# Fitting a helical minibinder to an AraC-type domain

This site on a bacterial AraC-type arabinose-binding/dimerisation domain mixes charged side chains, small nonpolar ones and exposed backbone. A binder must cover the greasy parts without leaving buried polar groups unpaired. All structures and interface effects described here are computed, not measured.

Target sequence: MDPVPIYTPSDWLHDATRPPAAPFGSAGRFAVPLHGGRFDRHFHDTAELWFVAEGRAKILVDGAERYVQSGDIVLTLAGDEHDFIEVYETVRGFFAESPVPPGGRGGHRHTDPGLAAGHDVPTRPLPGDFPARHGDGAARKGTA

Starting binder: GETPAERRTRRQLIRRTRRLIREAEELLKGASADDAEVIQNDLQILQSILDVLESGQPLSEEAVRAFRKYHRSAARDFRRYRRKQQQ

Predicted starting complex, target first:
């Protein structure tokens, strides 16, 4: 009997490791470190969630630049181009993708093939207009 | 239509990309936690390049130049990581 799948940074959930019944295309960890972070602007045929566990950055999603930080969840729909523009604190998080739709494929798609080479994500000081830190996971005003 | 020269270029790029992937995977075995994050980031980029190359989609001169530039940068960085692991 096969063991219960527990995925790791080097053995993440994707086509080769996915049980047939799993309703996900992929899932794993990502990071954009300070000084040396690199990211390829891309989109998918799948929808994707990013669960930001640590850090602060500016990202691009479907033409809009947004600040993200620990506690945020980012949704990209199929075709939504996304990117990391600047990093202020090393970003660490997890991603999950929907199943690949009929006629689609997994992996990164690019509006221009050269984008696959990625770009350095510049490290910058935290901007003065960066939002305040979220509460430590507490509901608003502690109401239940 | 891919020309014979373009096909040779694509194959050369695929070989280099796969070599760099193998190097990154080997470096991960001995990397510090901080270095591993950077190397894993490079692995994602390298896999993205490989996917484009293996898709057969046409490549502009600009794309080929971008891949070669990244290959040089990654190779330089990997030599640096290797030296750190030998100290």
């Amino acid at each position: 009997m096969d063991p219960v799948p527990i995925y790791t940074p080097s053995d993440w959930l994707h086509d080769a490791t996915r049980p047939p019944a799993a309703p996900f295309g992929s899932a794993g960890r990502f990071a954009v470190p300070l000084h040396g972070g690199r990211f390829d602007r891309h989109f998918h045929d799948t929808a994707e969630l990013w669960f930001v566990a640590e850090g602060r950055a500016k990202i691009l999603v479907d033409g809009a630049e947004r600040y993200v930080q620990s506690g945020d969840i980012v949704l990209t729909l199929a075709g939504d181009e996304h990117d990391f523009i600047e990093v202020y604190e090393t970003v660490r998080g997890f991603f999950a993708e929907s199943p690949v739709p009929p006629g689609g494929r997994g992996g990164h798609r690019h509006t221009d093939p050269g984008l696959a080479a990625g770009h350095d994500v510049p490290t910058r000081p935290l901007p003065g207009d960066f939002p305040a830190r979220h509460g430590d996971g507490a509901a608003r005003k502690g109401t239940a | 239509g891919e020309t014979p020269a373009e096909r040779r270029t694509r194959r050369q790029l695929i070989r280099r990309t796969r070599r760099l992937i193998r190097e990154a995977e080997e470096l991960l075995k001995g990397a510090s936690a901080d270095d591993a994050e950077v190397i894993q980031n490079d692995l994602q980029i390298l896999q993205s390049i490989l996917d484009v190359l293996e898709s057969g989609q046409p490549l502009s001169e600009e794309a080929v130049r971008a891949f070669r530039k990244y290959h040089r940068s990654a190779a330089r960085d990997f030599r640096r990581y290797r030296r750190k692991q030998q100290q």

The starting binder is the first running best. Replacements are always in the binder, and the residues they contact belong to the target.

## I to W at position 45, P to S at 58, A to K at 66

I45, on helix 2, packs against target R38, F39, D40 and A117. P58 grazes P113, and A66 grazes G114 and A117. Would these replacements tighten or loosen the predicted grip?

They loosen it greatly. W45 hydrogen-bonds to D40 but leaves A117, and binder N41 and Y70 lose R38. The large ring may displace its neighbours.

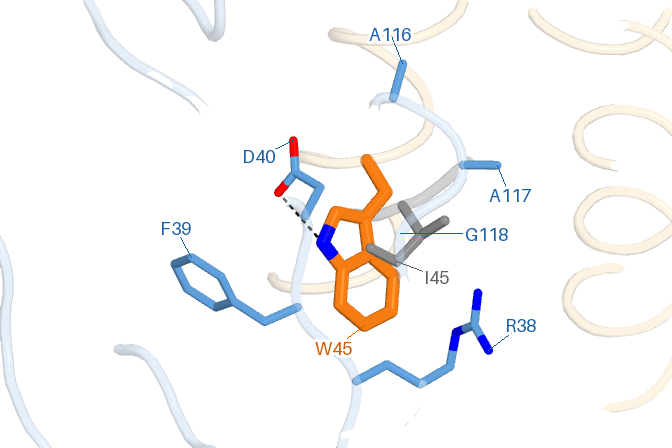
I to W at position 45 near target R38, D40 and A117, with old side chains gray, new ones orange and target residues blue. Throughout, dashed lines are the polar contacts of just the one model drawn; the text goes by what most predictions agree on, which may be fewer bonds.

## N to D at position 41, I to N at 45, F to K at 67

N41 hydrogen-bonds to target R38's backbone, I45 covers R38 to D40 and A117, and F67, on helix 3, covers P113, G114, A116 and A117. How would this mutant's affinity compare?

It is predicted to be far lower, and no reliable binding pose emerges. Making two hydrophobic contacts polar probably removes much of the drive to associate.

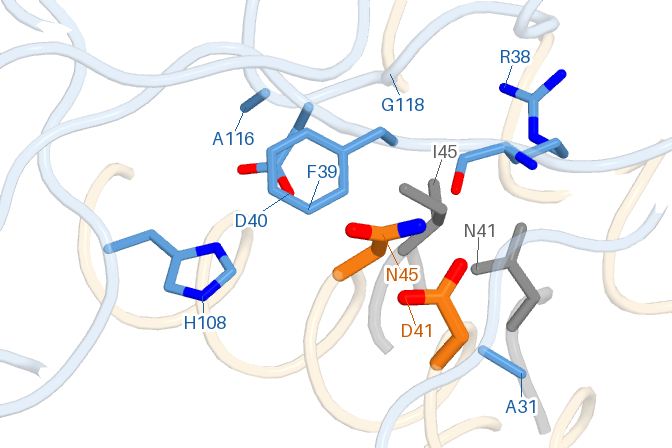
N to D at position 41 and I to N at 45, near target R38 and D40.

## I to V at position 49, V to F at 52

On helix 2, I49 rests on target A116 and A117, and V52 on P113. What happens to predicted affinity?

It falls sharply. The shorter V49 keeps only A116, while F52 stays on P113 and binder Q57 loses it. This small helical patch seems to need closely matched shapes.

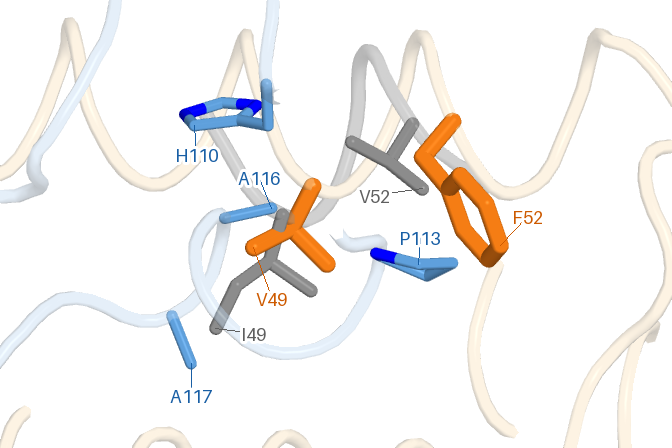
I to V at position 49 and V to F at 52, near target P113, A116 and A117.

## V to L at position 38, I to F at 49

Binder V38 skims target P33, and I49 covers A116 and A117. Is this mutant going to bind worse?

Yes, much worse in the prediction. L38 settles against P33, but F49 only brushes A116. A rigid ring may be unable to follow isoleucine's fit over the alanines.

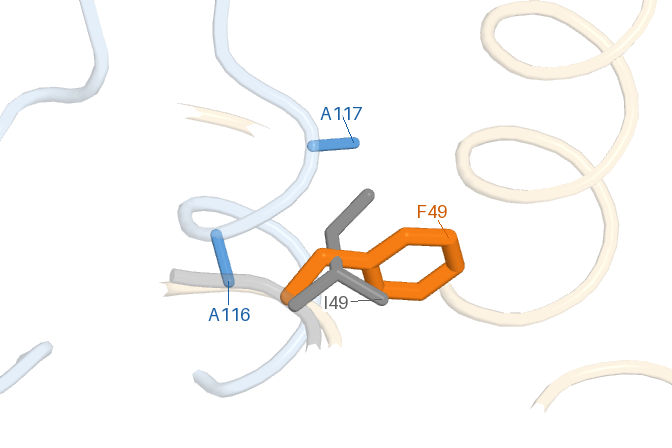
I to F at position 49, near target A116 and A117.

## I to L at position 45, P to D at 58, A to F at 63

I45 spans target R38 to D40 and A117. P58 and A63 lightly touch P113, and A63 also G114. Does the modelled grip tighten or loosen?

It loosens greatly. F63 gains packing on D112 to G114, but L45 keeps only R38 and D40, and D58 has no lasting contact. Binder Q57 loses P113 and F67 loses A117, so the added ring may crowd established contacts.

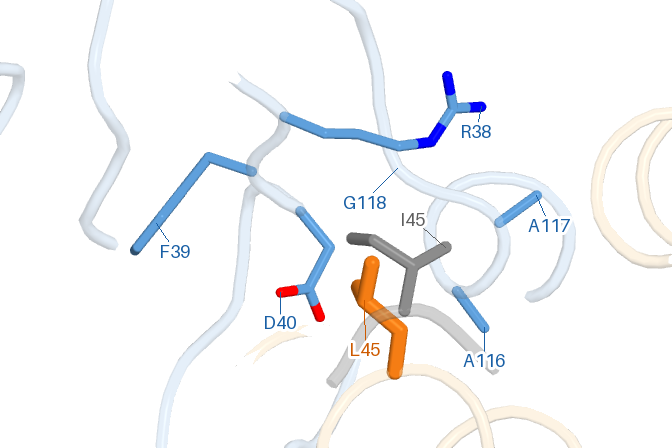
I to L at position 45, near target R38, D40 and A117.

## Y to F at position 70, S to I at 73

On helix 3, Y70 lies against target R38, and S73 has no persistent partner. Imagine changing only these two: how would affinity compare?

Predicted affinity is higher, and this mutant becomes the running best. F70 stays on R38, which I73 now grazes. Shedding two hydroxyls may suit the nonpolar stem of the arginine, though neither replacement is tested alone.

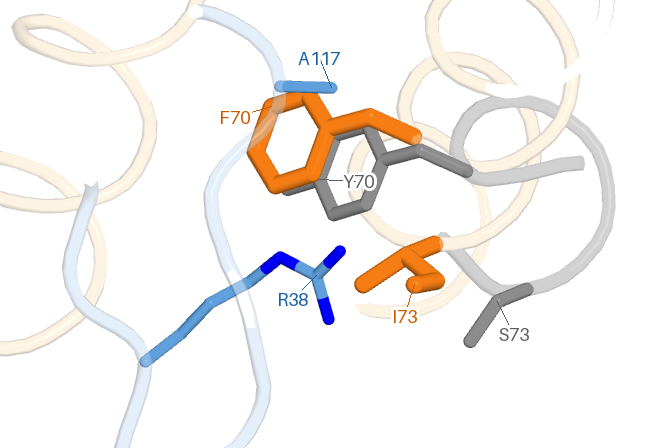
Y to F at position 70 and S to I at 73, near target R38 and A117.

## D to Q at position 34, S to M at 48, A to Q at 63

D34 brushes target R92, S48 hydrogen-bonds to H108, and A63 brushes G114. How does predicted affinity respond?

It drops steeply, and the binder shifts position. M48 lies on H108 and H110 without the hydrogen bond, Q63 reaches P113, and Q34 drifts free. Binder E37 loses its salt bridge to R29. Methionine may be too long and nonpolar for this polar spot.

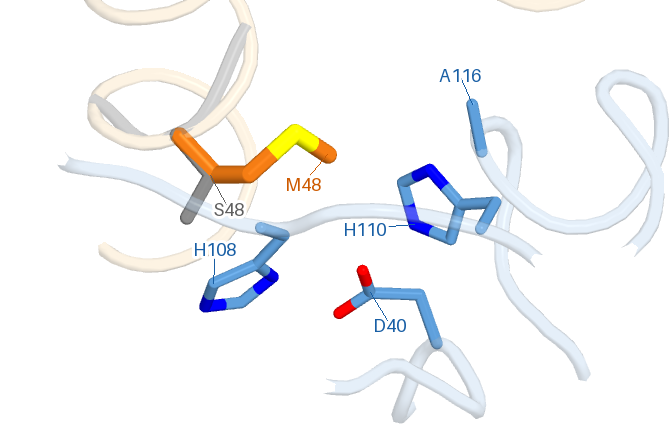
S to M at position 48 near target D40, H108 and H110, with the old binder laid onto the new pose.

## A to F at position 36, D to W at 51, F to W at 67

A36 grazes target P9, D51 forms a salt bridge with R105, and F67 covers P113 and A117. Will this mutant bind worse?

Yes, far worse as modelled. F36 meets P9 and S10, W51 leans on R105, and W67 retains both partners. Binder Q40 and Q57 lose their contacts, however, suggesting that the added bulk disturbs the fit.

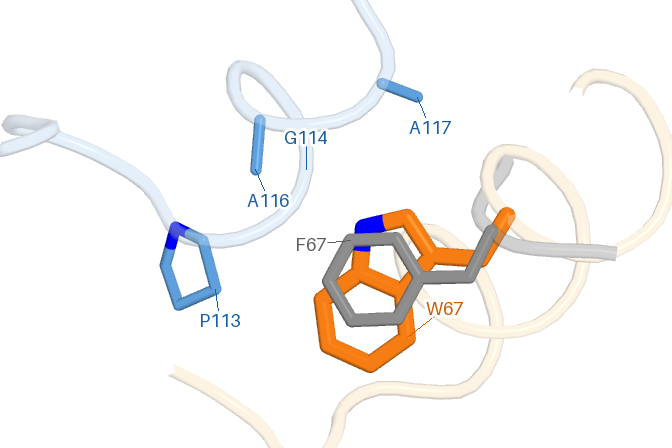
F to W at position 67, near target P113 and A117.

## V to F at position 52, L to V at 59

V52 sits on target P113, which loop residue L59 just reaches. Is the predicted grip tighter or looser?

It is much looser. F52 keeps P113, but V59 and binder Q57 lose it. Both mutants carrying F52 cost Q57 this contact, which hints at crowding around the proline.

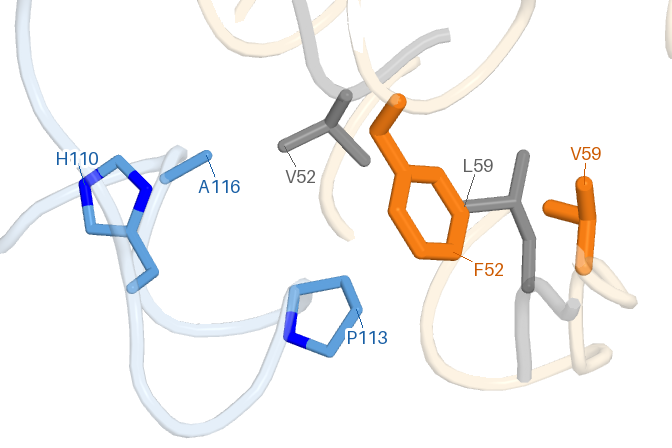
V to F at position 52 and L to V at 59, near target P113.

## Q to S at position 44, F to W at 67

Q44 has no regular partner, while F67 lies across target P113 and A117. How would affinity compare with the running best?

It is expected to be far lower. S44 grazes H108, and W67 adds a hydrogen bond to P113's backbone, yet binder V52 and Q57 both lose that proline. Tryptophan again looks too large here.

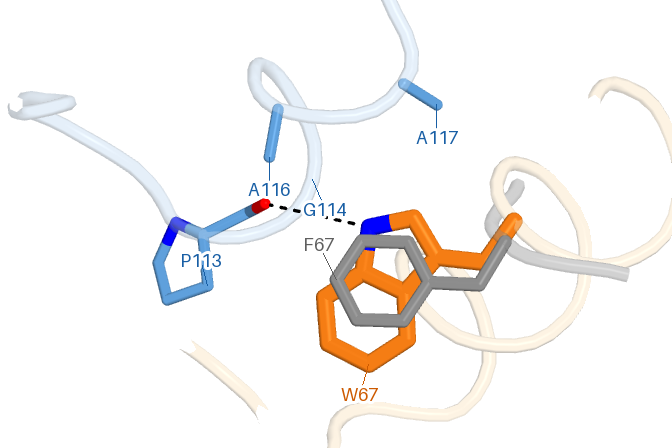
F to W at position 67, beside target P113, G114, A116 and A117.

## I to H at position 45, I to L at 73

I45 contacts target R38 and A117, and I73 skims R38. Which way does predicted affinity move?

It holds roughly steady, so the running best stays. H45 gives up A117 but covers R38, F39 and D40, while L73 still skims R38. A compact polar ring may suit these charged surroundings about as well as isoleucine.

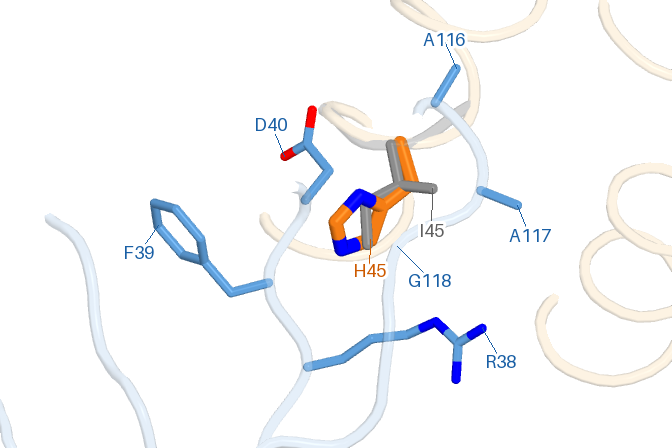
I to H at position 45, near target R38, F39 and D40.

## Q to F at position 40, N to T at 41, D to N at 51

Q40 and N41 hydrogen-bond to the backbones of target P9 and R38 respectively, and D51 pairs with R105. Is this mutant going to bind worse?

No, it is predicted to bind better and becomes the running best. F40 packs against W12 and F95, T41 brushes A31 and R38, and N51 rests on R105. Binder L28 and S48 gain hydrogen bonds to target S10 and D40. Aromatic burial plausibly outweighs the lost polar bonds, although the three replacements share the credit.

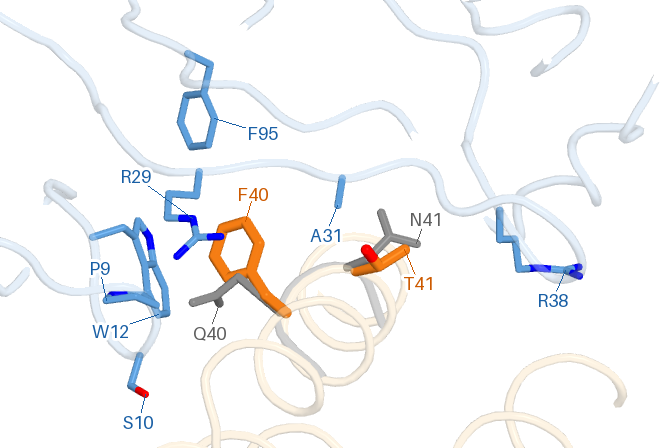
Q to F at position 40 and N to T at 41, near target W12, R38 and F95.

## A to G at position 33, S to N at 48

A33 touches target P9, while S48 hydrogen-bonds to D40 and H108 and touches A116. Would the grip tighten or loosen?

Likely neither, by the prediction, and the mutant is not kept. G33 loses P9, but N48 preserves both hydrogen bonds and adds packing on H108 and H110. Asparagine appears able to do serine's job.

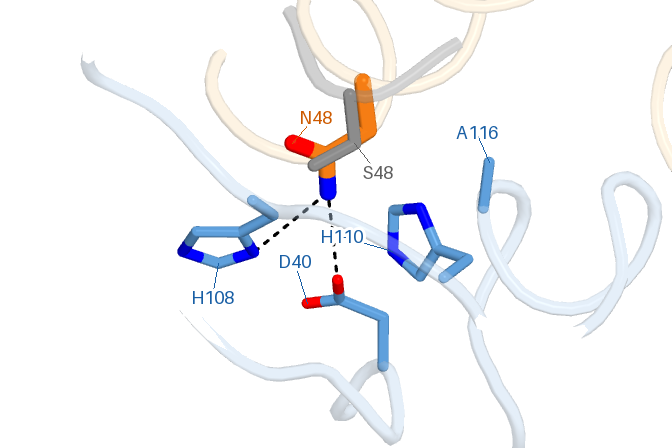
S to N at position 48, near target D40, H108 and H110.

## I to V at position 45, I to M at 49, Q to F at 57

I45 bridges target R38 and A117, I49 covers A116 and A117, and loop residue Q57 meets P113. How would this version's affinity compare?

Computed affinity is far lower. M49 and F57 keep those partners, but V45 loses R38, and binder S48 loses its bond to target D40. Valine may be too short to span the gap.

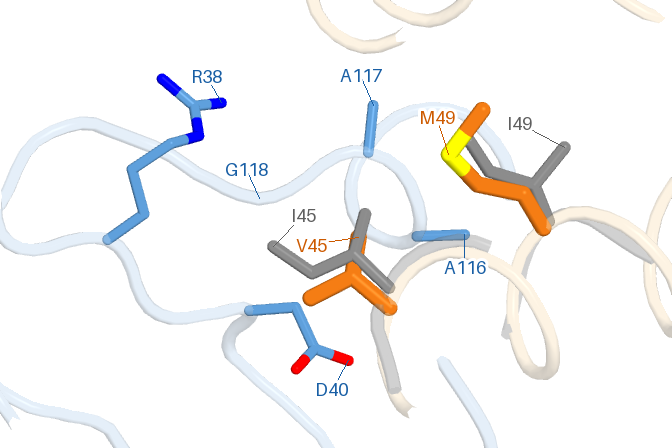
I to V at position 45 and I to M at 49, near target R38, A116 and A117.

## F to I at position 67, F to Y at 70

F67 covers target P113, A116 and A117, and F70 lies on R38. What becomes of predicted affinity?

It falls. Y70 keeps R38 and adds A117, but I67 merely brushes A117. Lost coverage of the target helix is a likely cause, and the restored hydroxyl may contribute.

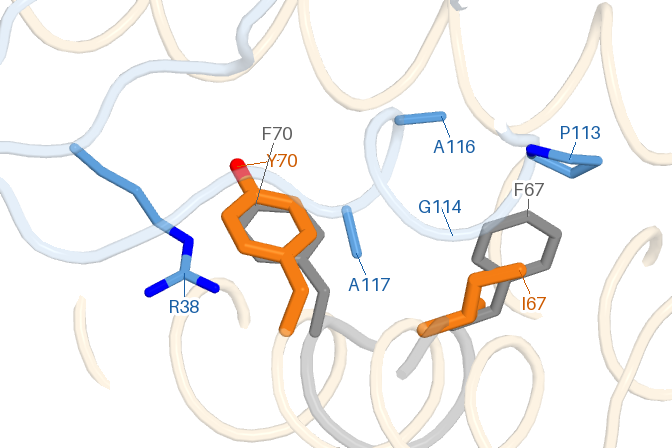
F to I at position 67 and F to Y at 70, near target R38, P113 and A117.

## L to R at position 28, T to E at 41

L28, on helix 1, packs against target W12 and makes a backbone hydrogen bond to S10. T41 grazes A31 and R38. Will this mutant bind worse?

Yes, according to the model. R28 bonds to the backbones of P9 and S10 but leaves W12, as does binder L43. E41 forms no salt bridge with R38. Uncovering the tryptophan may cost more than the new bonds repay.

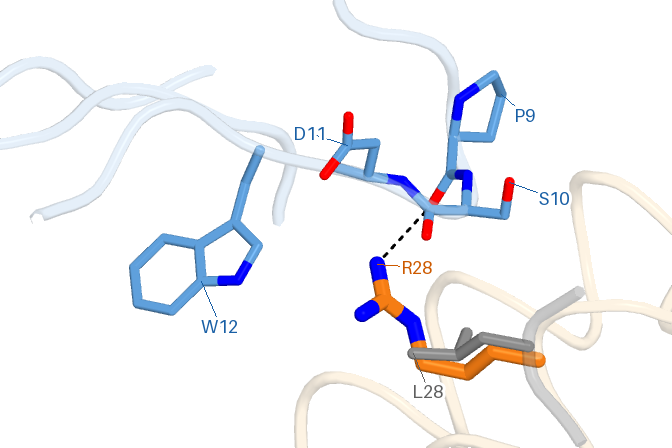
L to R at position 28, near target P9, S10 and W12.

## E to D at position 37, I to W at 49, N to Q at 51

E37 forms salt bridges with target R29 and R92 and touches A31. I49 covers A116 and A117, and N51 meets R105. Does the predicted grip tighten or loosen?

It loosens greatly. D37 keeps only the R92 bridge, W49 bonds to A116's backbone but loses A117, and Q51 stays on R105. Shorter reach at 37 and excess bulk at 49 may both matter.

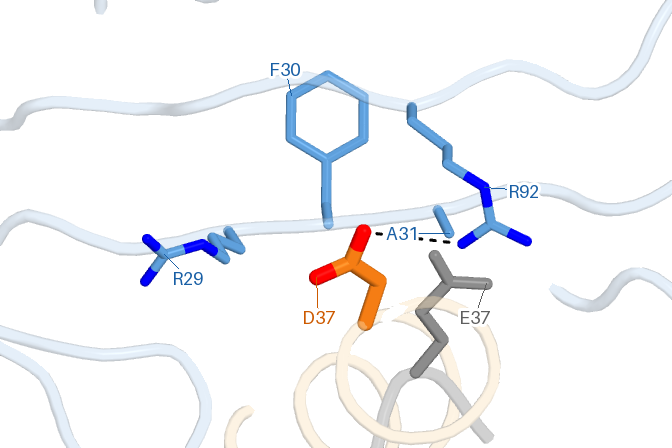
E to D at position 37, near target R29, A31 and R92.

## L to Y at position 28, A to T at 63

L28 engages target S10 and W12, and A63 skims G114. How would affinity compare after these replacements?

Predicted affinity is comparable, and the running best stays. Y28 covers S10 to W12 and bonds to D11's backbone, while T63 meets P113 and G114. Binder L43 loses W12 and S48 loses D40, so gains and losses may cancel.

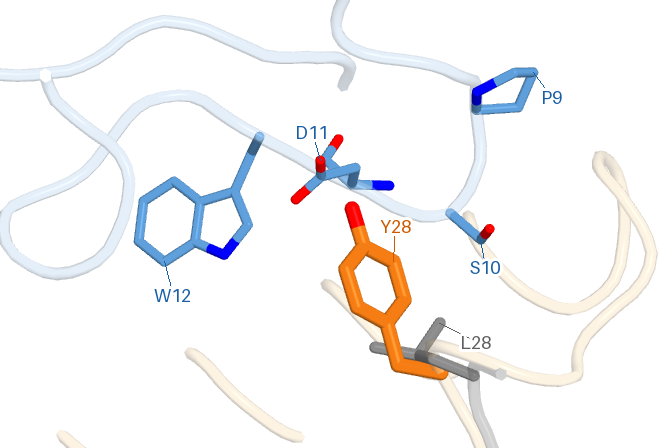
L to Y at position 28, near target S10, D11 and W12.

## What the predictions favor

The best design overall carries F40, T41, N51, F70 and I73. It has a confidently modelled interface and is predicted to bind far better than the start.

Final binder: GETPAERRTRRQLIRRTRRLIREAEELLKGASADDAEVIFTDLQILQSILNVLESGQPLSEEAVRAFRKFHRIAARDFRRYRRKQQQ

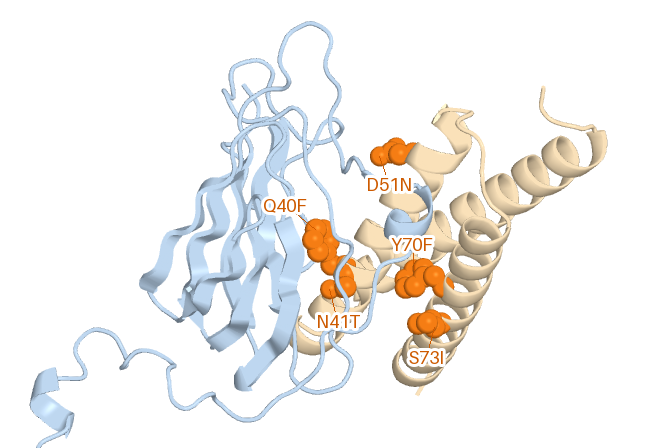
The final complex, with the target pale blue, the binder pale orange and side chains that differ from the start as orange spheres.

Every mutant combines replacements, so the preferences at individual positions are inferences. The predictions favor closely fitted hydrophobic side chains over the target's P113 to A117 helix: binder I49, V52 and F67, with Q57 alongside. They also favor nonpolar cover for target W12 from binder L28, F40 and L43, with tyrosine tolerated at 28. Around target R38, they favor F70 and I73, with isoleucine or histidine at 45.

Among polar contacts, E37 has the length to bridge target R29 and R92, and serine or asparagine at 48 can bond to target D40 and H108. The changes to avoid are tryptophan at 45, 49 or 67, phenylalanine at 49 or 52, shortening the side chains at 37, 45 or 49, and trading hydrophobic cover for charge.